The target was a transcriptional regulator from Micrococcales.

Target sequence: MPQQRVFFRDVKPYEVPEKLEDLKGPVGGVVDLPHTVLWAPGGGRVDLDAEGGAGLAYRAVLSEGTLADQVAVVNRDRLMAVWPGLLLPRRVRELWEARFPELRAVVSA

Starting nanobody, numbered sequentially along the chain: QVQLVESGGGSVQAGGSLRLSCAASGNTSDLYRMGWFRQGPGKEREGVASIYLEDGFTYYTDSVKGRFTISQDNAKNTIYLQMNSLKPEDTAMYFCAGRSLFKSSSGRWFRSDYWGRGTQVTVSS

Modelled complex:
């Protein structure tokens, strides 16, 4: 029975950009997510316009992605719109809201 | 270290069902995600389904949505894959995977992936 072990070293967990304006992702359409994010060879395609699609893609990228993944996939305005309903690991939500008070503000609105 | 042990594979006719189990043992407290991958004949390994252990959030590859269900029993450090309406194209070696994240004494973060040995699923037409 084959068994493989993969170890990551020196990975900075839960990356957060300096500014929300650094996020250059498309507002809609289909995005390709890396295999390290979706645990799939060659990555996976997610339709941001499908019901729940942006939530799935954004959770995956914020939870598992690098800064480069975030910049390529996440759109600032779309993120603001979905943020109140976005299901995130508790630590990820805390880090992003601490860095970006405008995200916390849309939860309160 | 984490050890993952799969069970529940076997042969079934198209339209049938199987339930895979994966029990995690060892230093499991830093596991935050577990899932299932598969590798069919002549194909690359692909993700099938995964689950975040804290909140139960799941992902499925499109080809299995509505047919497969991943679930967890955290008291047993075990995940399951209920596979219904099986098709010949689901034939593959199915691997359990786990992902951990921990902070070392030096303050550096490590993310480690663990893999089981695999269990064969064969679906005949």
């Amino acid at each position: 029975m084959p068994q493989q072990r993969v170890f990551f070293r020196d990975v900075k967990p839960y990356e957060v950009p300096e500014k929300l304006e650094d996020l250059k992702g498309p507002v809609g359409g289909v995005v390709d997510l890396p295999h390290t994010v979706l645990w799939a060879p060659g990555g996976g395609r997610v339709d941001l316009d499908a019901e729940g699609g942006a939530g799935l893609a954004y959770r995956a990228v914020l939870s598992e992605g690098t800064l480069a993944d975030q910049v390529a996939v996440v759109n600032r305005d779309r993120l603001m719109a979905v943020w109140p309903g976005l299901l995130l690991p508790r630590r990820v939500r805390e880090l992003w809201e601490a860095r970006f008070p405008e995200l916390r503000a849309v939860v309160s609105a | 270290q984490v050890q993952l042990v799969e069970s529940g594979g076997g042969s079934v006719q198209a339209g049938g069902s199987l339930r895979l189990s994966c029990a995690a043992s060892g230093n499991t407290s830093d596991l935050y995600r577990m899932g299932w991958f598969r590798q069919g004949p002549g194909k690359e390994r692909e993700g099938v389904a995964s689950i975040y252990l804290e909140d139960g959030f799941t992902y499925y590859t499109d080809s299995v949505k509505g047919r497969f269900t991943i679930s967890q029993d955290n008291a047993k450090n075990t995940i399951y894959l209920q596979m219904n309406s099986l098709k010949p194209e689901d034939t593959a070696m199915y691997f359990c995977a786990g992902r951990s994240l921990f902070k070392s004494s030096s303050g550096r973060w490590f993310r480690s992936d663990y893999w089981g040995r695999g269990t064969q699923v064969t679906v005949s037409s």

All structures and binding effects described here came from computational prediction rather than measurement.

## Variant 1: positions 32 and 101

With phenylalanine in place of Tyr32 in CDR1 and methionine in place of Leu101 in CDR3, the nanobody was predicted to bind more tightly. Phe32 gave up a hydrogen bond to target Glu64 but still lay against it and also reached Pro89. Met101 kept leucine's contact with target Tyr14 and added Arg91 and Val92. Broader packing may explain the gain, though neither mutation was tested alone. This variant became the template, the best design so far and the basis for further mutations.

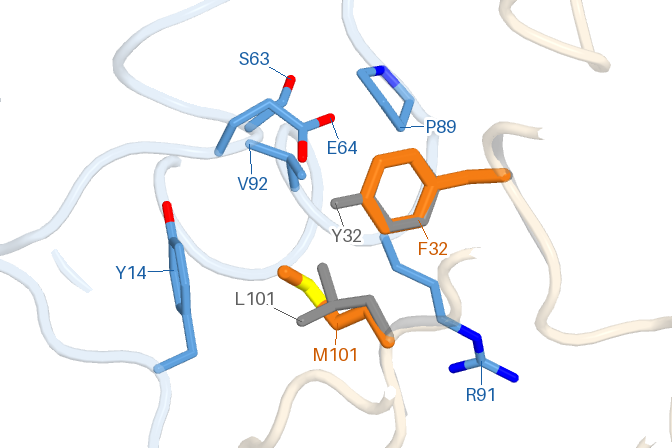
Phenylalanine in place of Tyr32 and methionine in place of Leu101 near target Tyr14, Glu64, Pro89 and Arg91, with old side chains gray (overlaid on the new pose), new ones orange and target residues blue. Throughout, dashed lines are the polar contacts of just the one model drawn; only those that persist from model to model count as bonds in the text.

## Variant 2: position 59

Arginine in place of the binder's Tyr59, in CDR2, was predicted to be helpful. Tyrosine had rested against target Leu38 and Ala40. Arginine kept the Leu38 contact and formed a hydrogen bond with the backbone of target Gly43. Its long stem and polar tip may suit a surface that mixes nonpolar side chains with exposed backbone. The mutation was carried into the template.

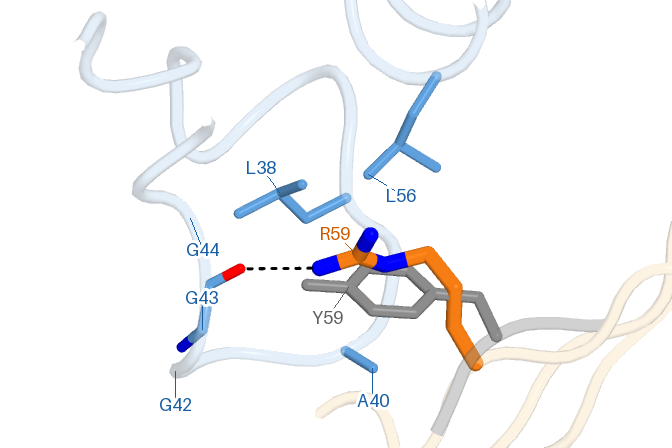
Arginine in place of binder Tyr59, with target Leu38, Ala40, Gly43 and Leu56.

## Variant 3: positions 30 and 114

Glutamate in place of Asp30 in CDR1, with phenylalanine in place of Tyr114 in CDR3, left predicted binding about the same. Glu30 preserved the salt bridge to target Arg91 and added some packing, whereas Phe114 only grazed target Arg9, which tyrosine had lain against. Contacts with target Pro89 and Val92 were lost elsewhere, so gains and losses may have cancelled. The template was unchanged.

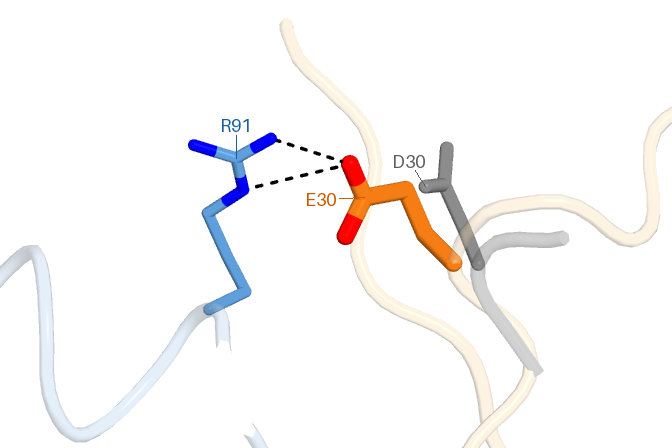
Glutamate in place of binder Asp30, with target Arg91.

## Variant 4: position 33

Leucine in place of Arg33 in CDR1 was predicted to be very harmful, and no reliable complex emerged. Arginine had hydrogen-bonded to the backbone of target Val37 and Leu38, lain against Trp39 and formed a salt bridge with Glu64. Leucine can supply neither the charge nor those hydrogen bonds, which probably explains the loss. Arg33 was retained.

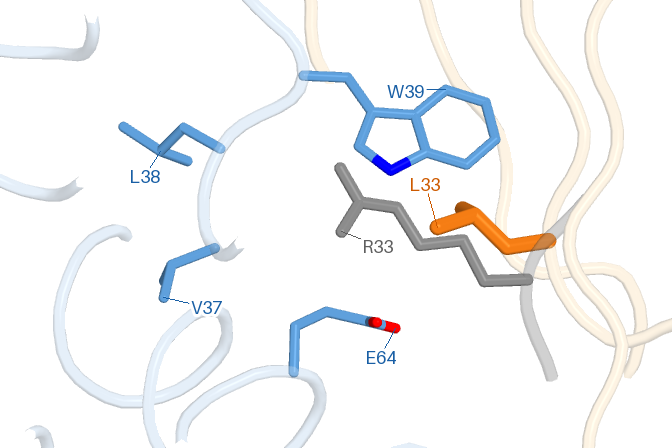
Leucine in place of binder Arg33, with target Val37, Leu38, Trp39 and Glu64.

## Variant 5: positions 111 and 112

A variant with phenylalanine in place of Arg111 and alanine in place of Ser112, both in CDR3, was predicted to bind much more weakly. Arg111 had paired backbone to backbone with target Lys12 and hydrogen-bonded to the backbone of Glu64 and Gly65. Phe111 paired with target Arg9 instead, while Ala112 exchanged serine's hydrogen bond to Arg9 for contact with Phe8. The loop appeared to have slipped along the target chain, which new packing evidently did not offset. Neither mutation was kept.

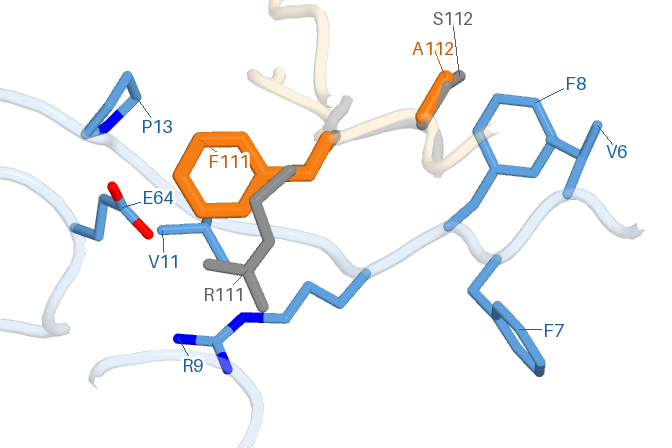
Phenylalanine in place of Arg111 and alanine in place of Ser112, with the old binder overlaid on the new pose near target Phe8, Arg9, Val11 and Glu64.

## Variant 6: positions 112 and 113

Histidine in place of Ser112 and asparagine in place of Asp113 were together predicted to be very harmful. The variant could not be placed on the target with confidence. In the template, these CDR3 residues had hydrogen-bonded to target Arg9 and the backbone of Asp10, respectively. Asparagine can make the same backbone bond as aspartate, so the contacts did not reveal the cause. Both mutations were dropped.

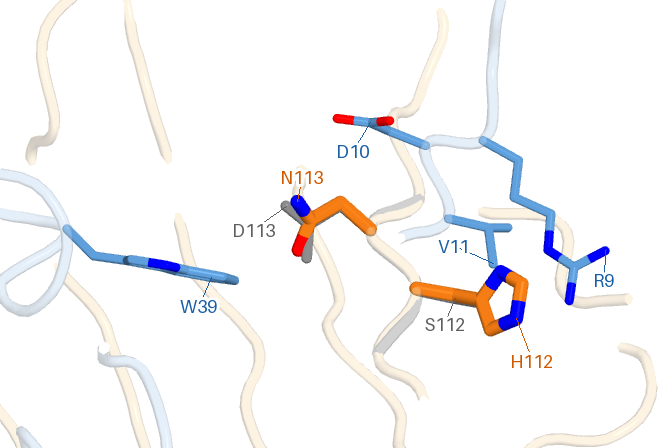
Histidine in place of Ser112 and asparagine in place of Asp113, overlaid on the template's pose near target Arg9, Asp10 and Val11.

## Variant 7: position 112

Methionine in place of Ser112 was predicted to be harmless, though no improvement. The hydrogen bond to target Arg9 gave way to packing against Arg9 and Val11. Serine's hydroxyl therefore seemed dispensable, and there was room for a longer, flexible side chain. The template kept serine.

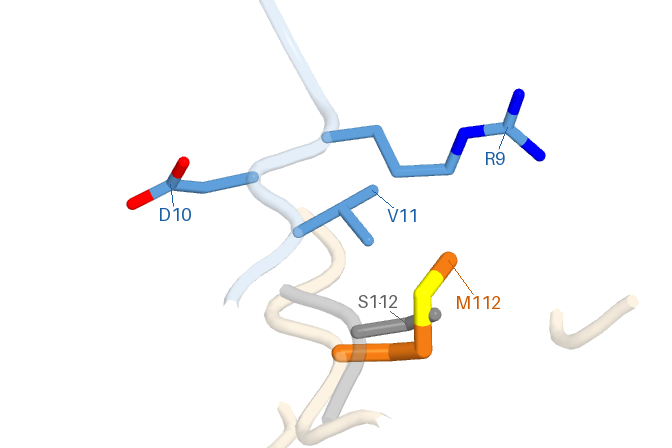
Methionine in place of binder Ser112, with target Arg9, Asp10 and Val11.

## Variant 8: position 109

With alanine in place of Trp109 in CDR3, the binder was predicted to bind far more weakly and had no dependable pose. Tryptophan had paired with the backbone of target Tyr14 while its rings lay against Tyr14, Arg91 and Leu95. Alanine leaves the backbone available, so the missing aromatic surface was the likely cause. Trp109 stayed.

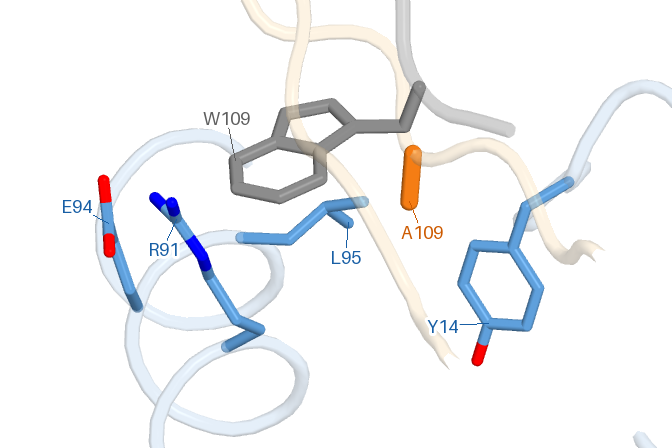
Alanine in place of Trp109, overlaid on the template's pose near target Tyr14, Arg91 and Leu95.

## Variant 9: positions 110 and 111

Leucine in place of both Phe110 and Arg111 made little difference to predicted binding. Phe110 had covered target Val11, Lys12 and Pro13, while Leu110 reached only Val11. Leu111 lost the hydrogen bonds to target Glu64 and Gly65, but kept the backbone pairing with Lys12 and nestled against Lys12, Tyr14 and Glu64. Holding that pairing may matter more than having a charge at position 111. The template remained as it was.

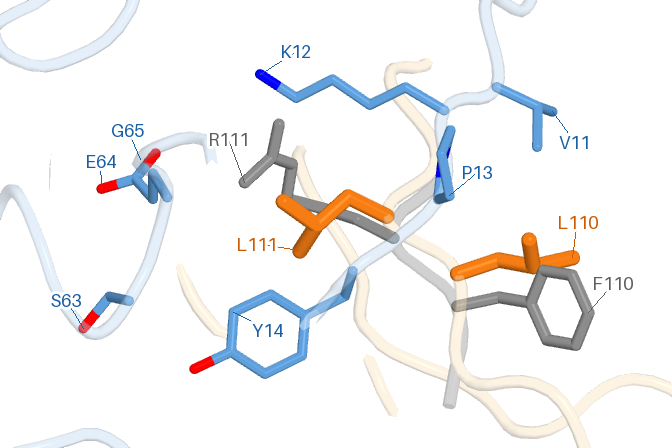
Leucine in place of binder Phe110 and Arg111, with target Val11, Lys12, Pro13, Tyr14 and Glu64.

## Variant 10: position 57

Arginine in place of Phe57 in CDR2 was predicted to weaken binding greatly. The phenyl ring had rested on target Leu56 and Arg59. The new arginine lost that packing and brought a positive charge close to the target's Arg59, so repulsion probably compounded the loss. The mutation was discarded.

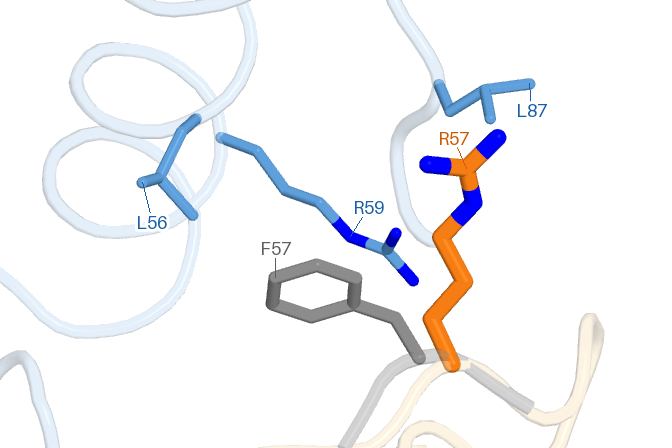
Arginine in place of binder Phe57, with target Leu56, Arg59 and Leu87.

## Variant 11: positions 59 and 99

The binder was predicted to bind more weakly with histidine in place of its Arg59 and lysine in place of Arg99 in CDR3. His59 only brushed target Leu38 and Ala40 and lacked the hydrogen bond to Gly43. Lys99 preserved the Trp39 contact and Glu64 salt bridge on the target, but binder Arg33 and Tyr52 lost hydrogen bonds to Leu38 and Glu64, respectively. Either mutation could have been responsible, and neither was kept.

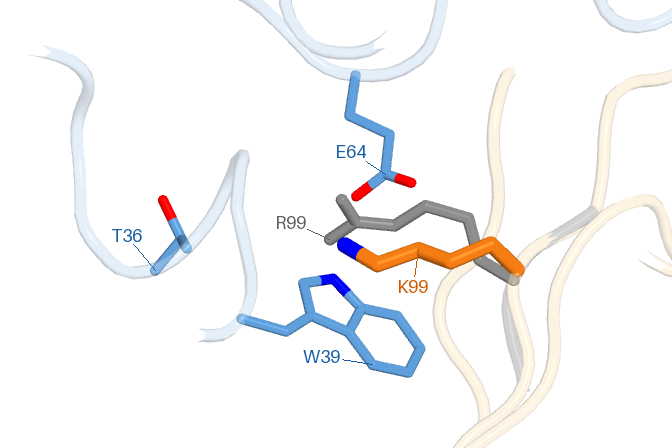
Lysine in place of binder Arg99, with target Thr36, Trp39 and Glu64.

## Variant 12: positions 111 and 112

Glutamine in place of Arg111 and threonine in place of Ser112 were predicted to be severely harmful, leaving the pose unresolved. The original pair had hydrogen-bonded to target Arg9, Lys12, Glu64 and Gly65. Since leucine at 111 and methionine at 112 had been tolerated, loss of the original side-chain bonds did not readily explain this result. The template was retained.

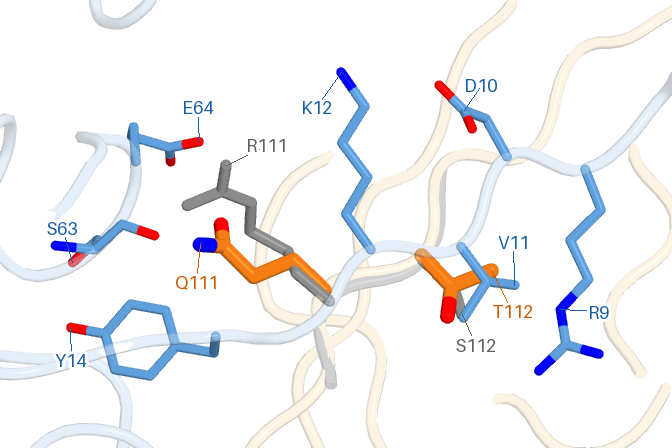
Glutamine in place of Arg111 and threonine in place of Ser112, overlaid on the template's pose near target Arg9, Lys12 and Glu64.

## Variant 13: positions 32 and 111

Serine in place of Phe32, combined with tryptophan in place of Arg111, gave much weaker predicted binding and no trustworthy complex. Serine removed the ring that had lain against target Glu64 and Pro89. Tryptophan put a bulky, rigid group where arginine had reached the backbone of Glu64 and Gly65. Their effects could not be separated, and both were rejected.

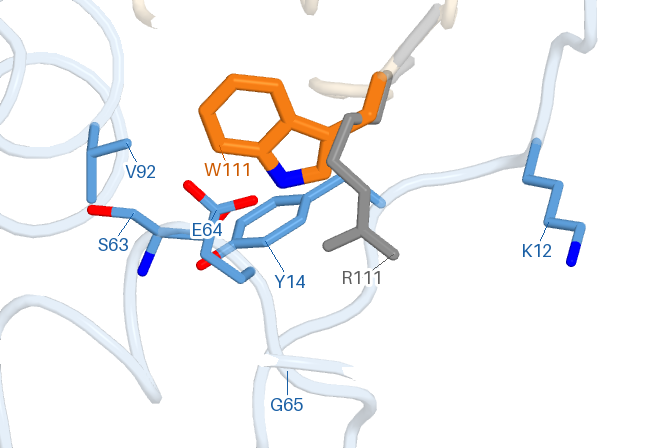
Tryptophan in place of Arg111, overlaid on the template's pose near target Lys12, Tyr14, Glu64 and Gly65.

## Variant 14: position 32

Isoleucine in place of Phe32 was predicted to be strongly harmful. Unlike phenylalanine, which touched target Glu64 and Pro89, it made no consistent contact, and the binder shifted on the target. Because tyrosine had also reached Glu64, the site appeared to need an aromatic ring's shape and reach rather than hydrophobicity alone. Phe32 was kept.

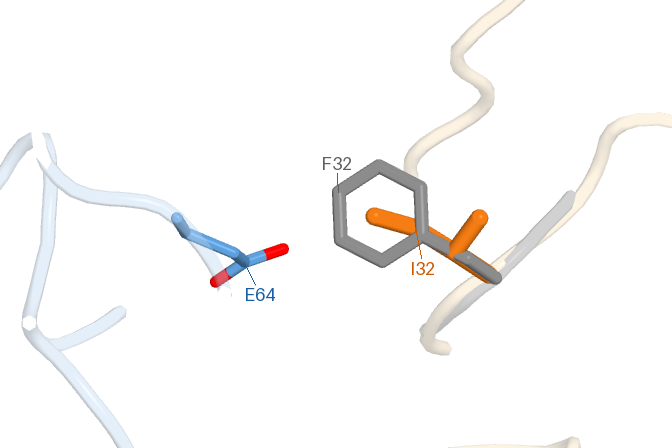
Isoleucine in place of Phe32, with the old binder overlaid on the new pose near target Glu64.

## Variant 15: position 55

With asparagine in place of Asp55 in CDR2, the variant was predicted to bind much more weakly. The salt bridge to target Arg59 disappeared, and Asn55 only skimmed target Leu87 and Leu88. Binder Glu54 also lost its salt bridge to target Arg90. As asparagine and aspartate are similar in size, the negative charge was probably what mattered. Asp55 remained in the template.

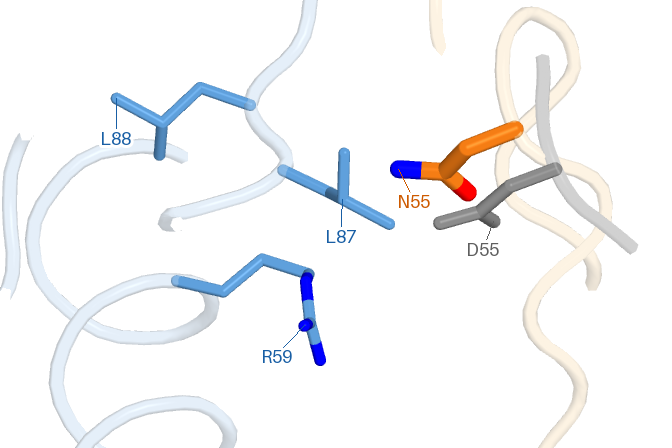
Asparagine in place of binder Asp55, with target Arg59, Leu87 and Leu88.

## Variant 16: positions 52 and 113

Phenylalanine in place of both Tyr52 in CDR2 and Asp113 in CDR3 was predicted to be highly harmful, and no convincing pose was found. Tyr52 had lain against target Arg59 and Pro89 and hydrogen-bonded to Glu64, a bond phenylalanine cannot form. Asp113 had paired with the backbone of target Asp10, which a bulky ring might disturb. Neither mutation could be singled out, and neither was adopted.

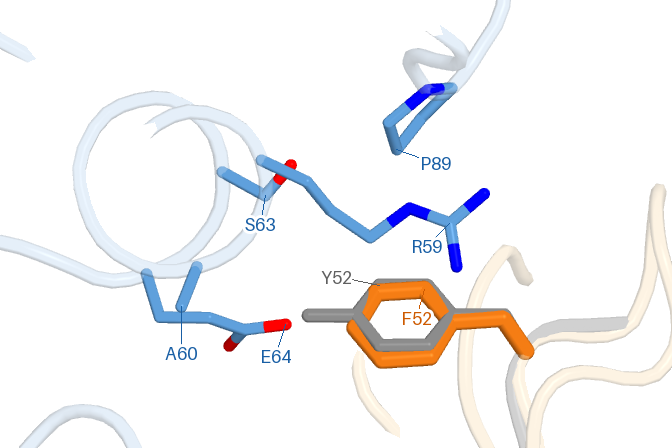
Phenylalanine in place of Tyr52, overlaid on the template's pose near target Arg59, Glu64 and Pro89.

## Variant 17: positions 100 and 110

A variant with alanine in place of Ser100 and methionine in place of Phe110, both in CDR3, was predicted to bind more tightly. Position 100 made no lasting contact before or after, and Met110 covered target Val11, Lys12 and Pro13 as phenylalanine had. Elsewhere, binder Met101 gained a backbone hydrogen bond to target Arg91, and binder Ser112 met Val11. The loop may have settled more favorably, though the credit could not be divided. This variant became the template.

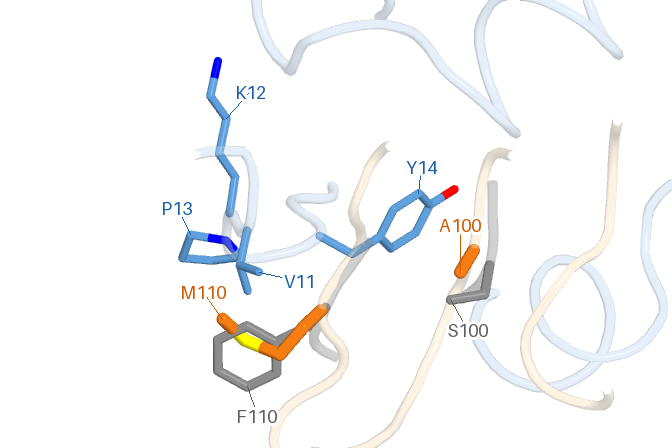
Alanine in place of binder Ser100 and methionine in place of Phe110, with target Val11, Lys12, Pro13 and Tyr14.

## Variant 18: positions 59 and 110

Tyrosine in place of the binder's Arg59 and phenylalanine in place of Met110, both starting residues, were together predicted to be harmful. Tyr59 touched target Leu38 and Leu56, whereas arginine in this template touched only Leu56, with no Gly43 bond. Phe110 matched methionine's contacts. The contacts thus did not explain the decline, although it agreed with the earlier preference for arginine. The template was unchanged.

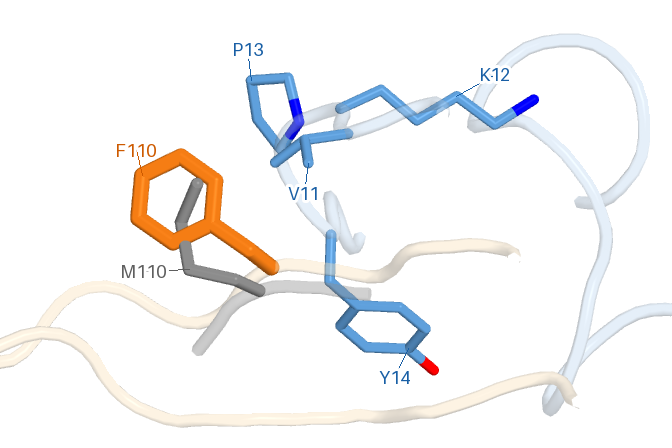
Phenylalanine in place of binder Met110, with target Val11, Lys12, Pro13 and Tyr14.

## Best design and target preferences

Variant 17 was the best design, carrying Phe32, Arg59, Ala100, Met101 and Met110. It was predicted to bind far more tightly than the starting nanobody, with a confidently modelled interface.

Final sequence: QVQLVESGGGSVQAGGSLRLSCAASGNTSDLFRMGWFRQGPGKEREGVASIYLEDGFTRYTDSVKGRFTISQDNAKNTIYLQMNSLKPEDTAMYFCAGRAMFKSSSGRWMRSDYWGRGTQVTVSS

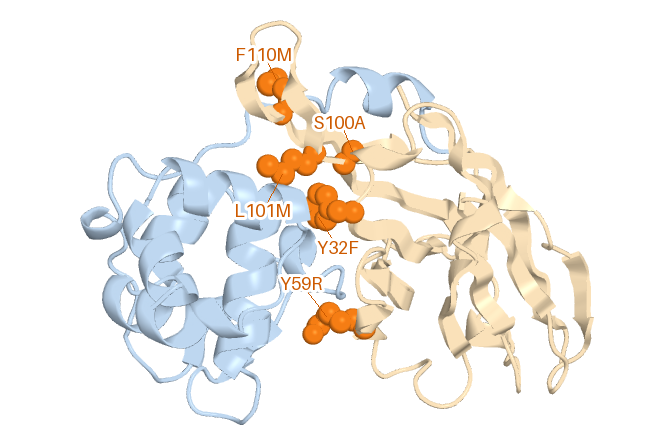
The final complex, with the target pale blue, the binder pale orange and side chains that differ from the start as orange spheres.

Around target Trp39 and Glu64, the predictions favored arginine at binder position 33 and an aromatic ring at 32, supported by Tyr52 and Arg99, which were never changed alone. Near the target's Leu56 and Arg59, they favored a nonpolar ring at binder position 57, a negative charge at 55 and arginine over tyrosine at 59.

In CDR3, the predictions favored tryptophan at 109 against target Arg91 and Leu95, with backbone pairing from 109 and 111 to target Tyr14 and Lys12. Flexible, nonpolar methionines at 101 and 110 suited the surfaces around target Tyr14 and Val11, although each was introduced alongside another mutation.

The predictions argued against removing the charges at binder positions 33 and 55, losing the rings at 32 and 109, or placing a positive charge beside the target's Arg59. They also called for caution at binder positions 111 to 113, where leucine at 111 and methionine at 112 were tolerated but every other variant was predicted to bind far more weakly.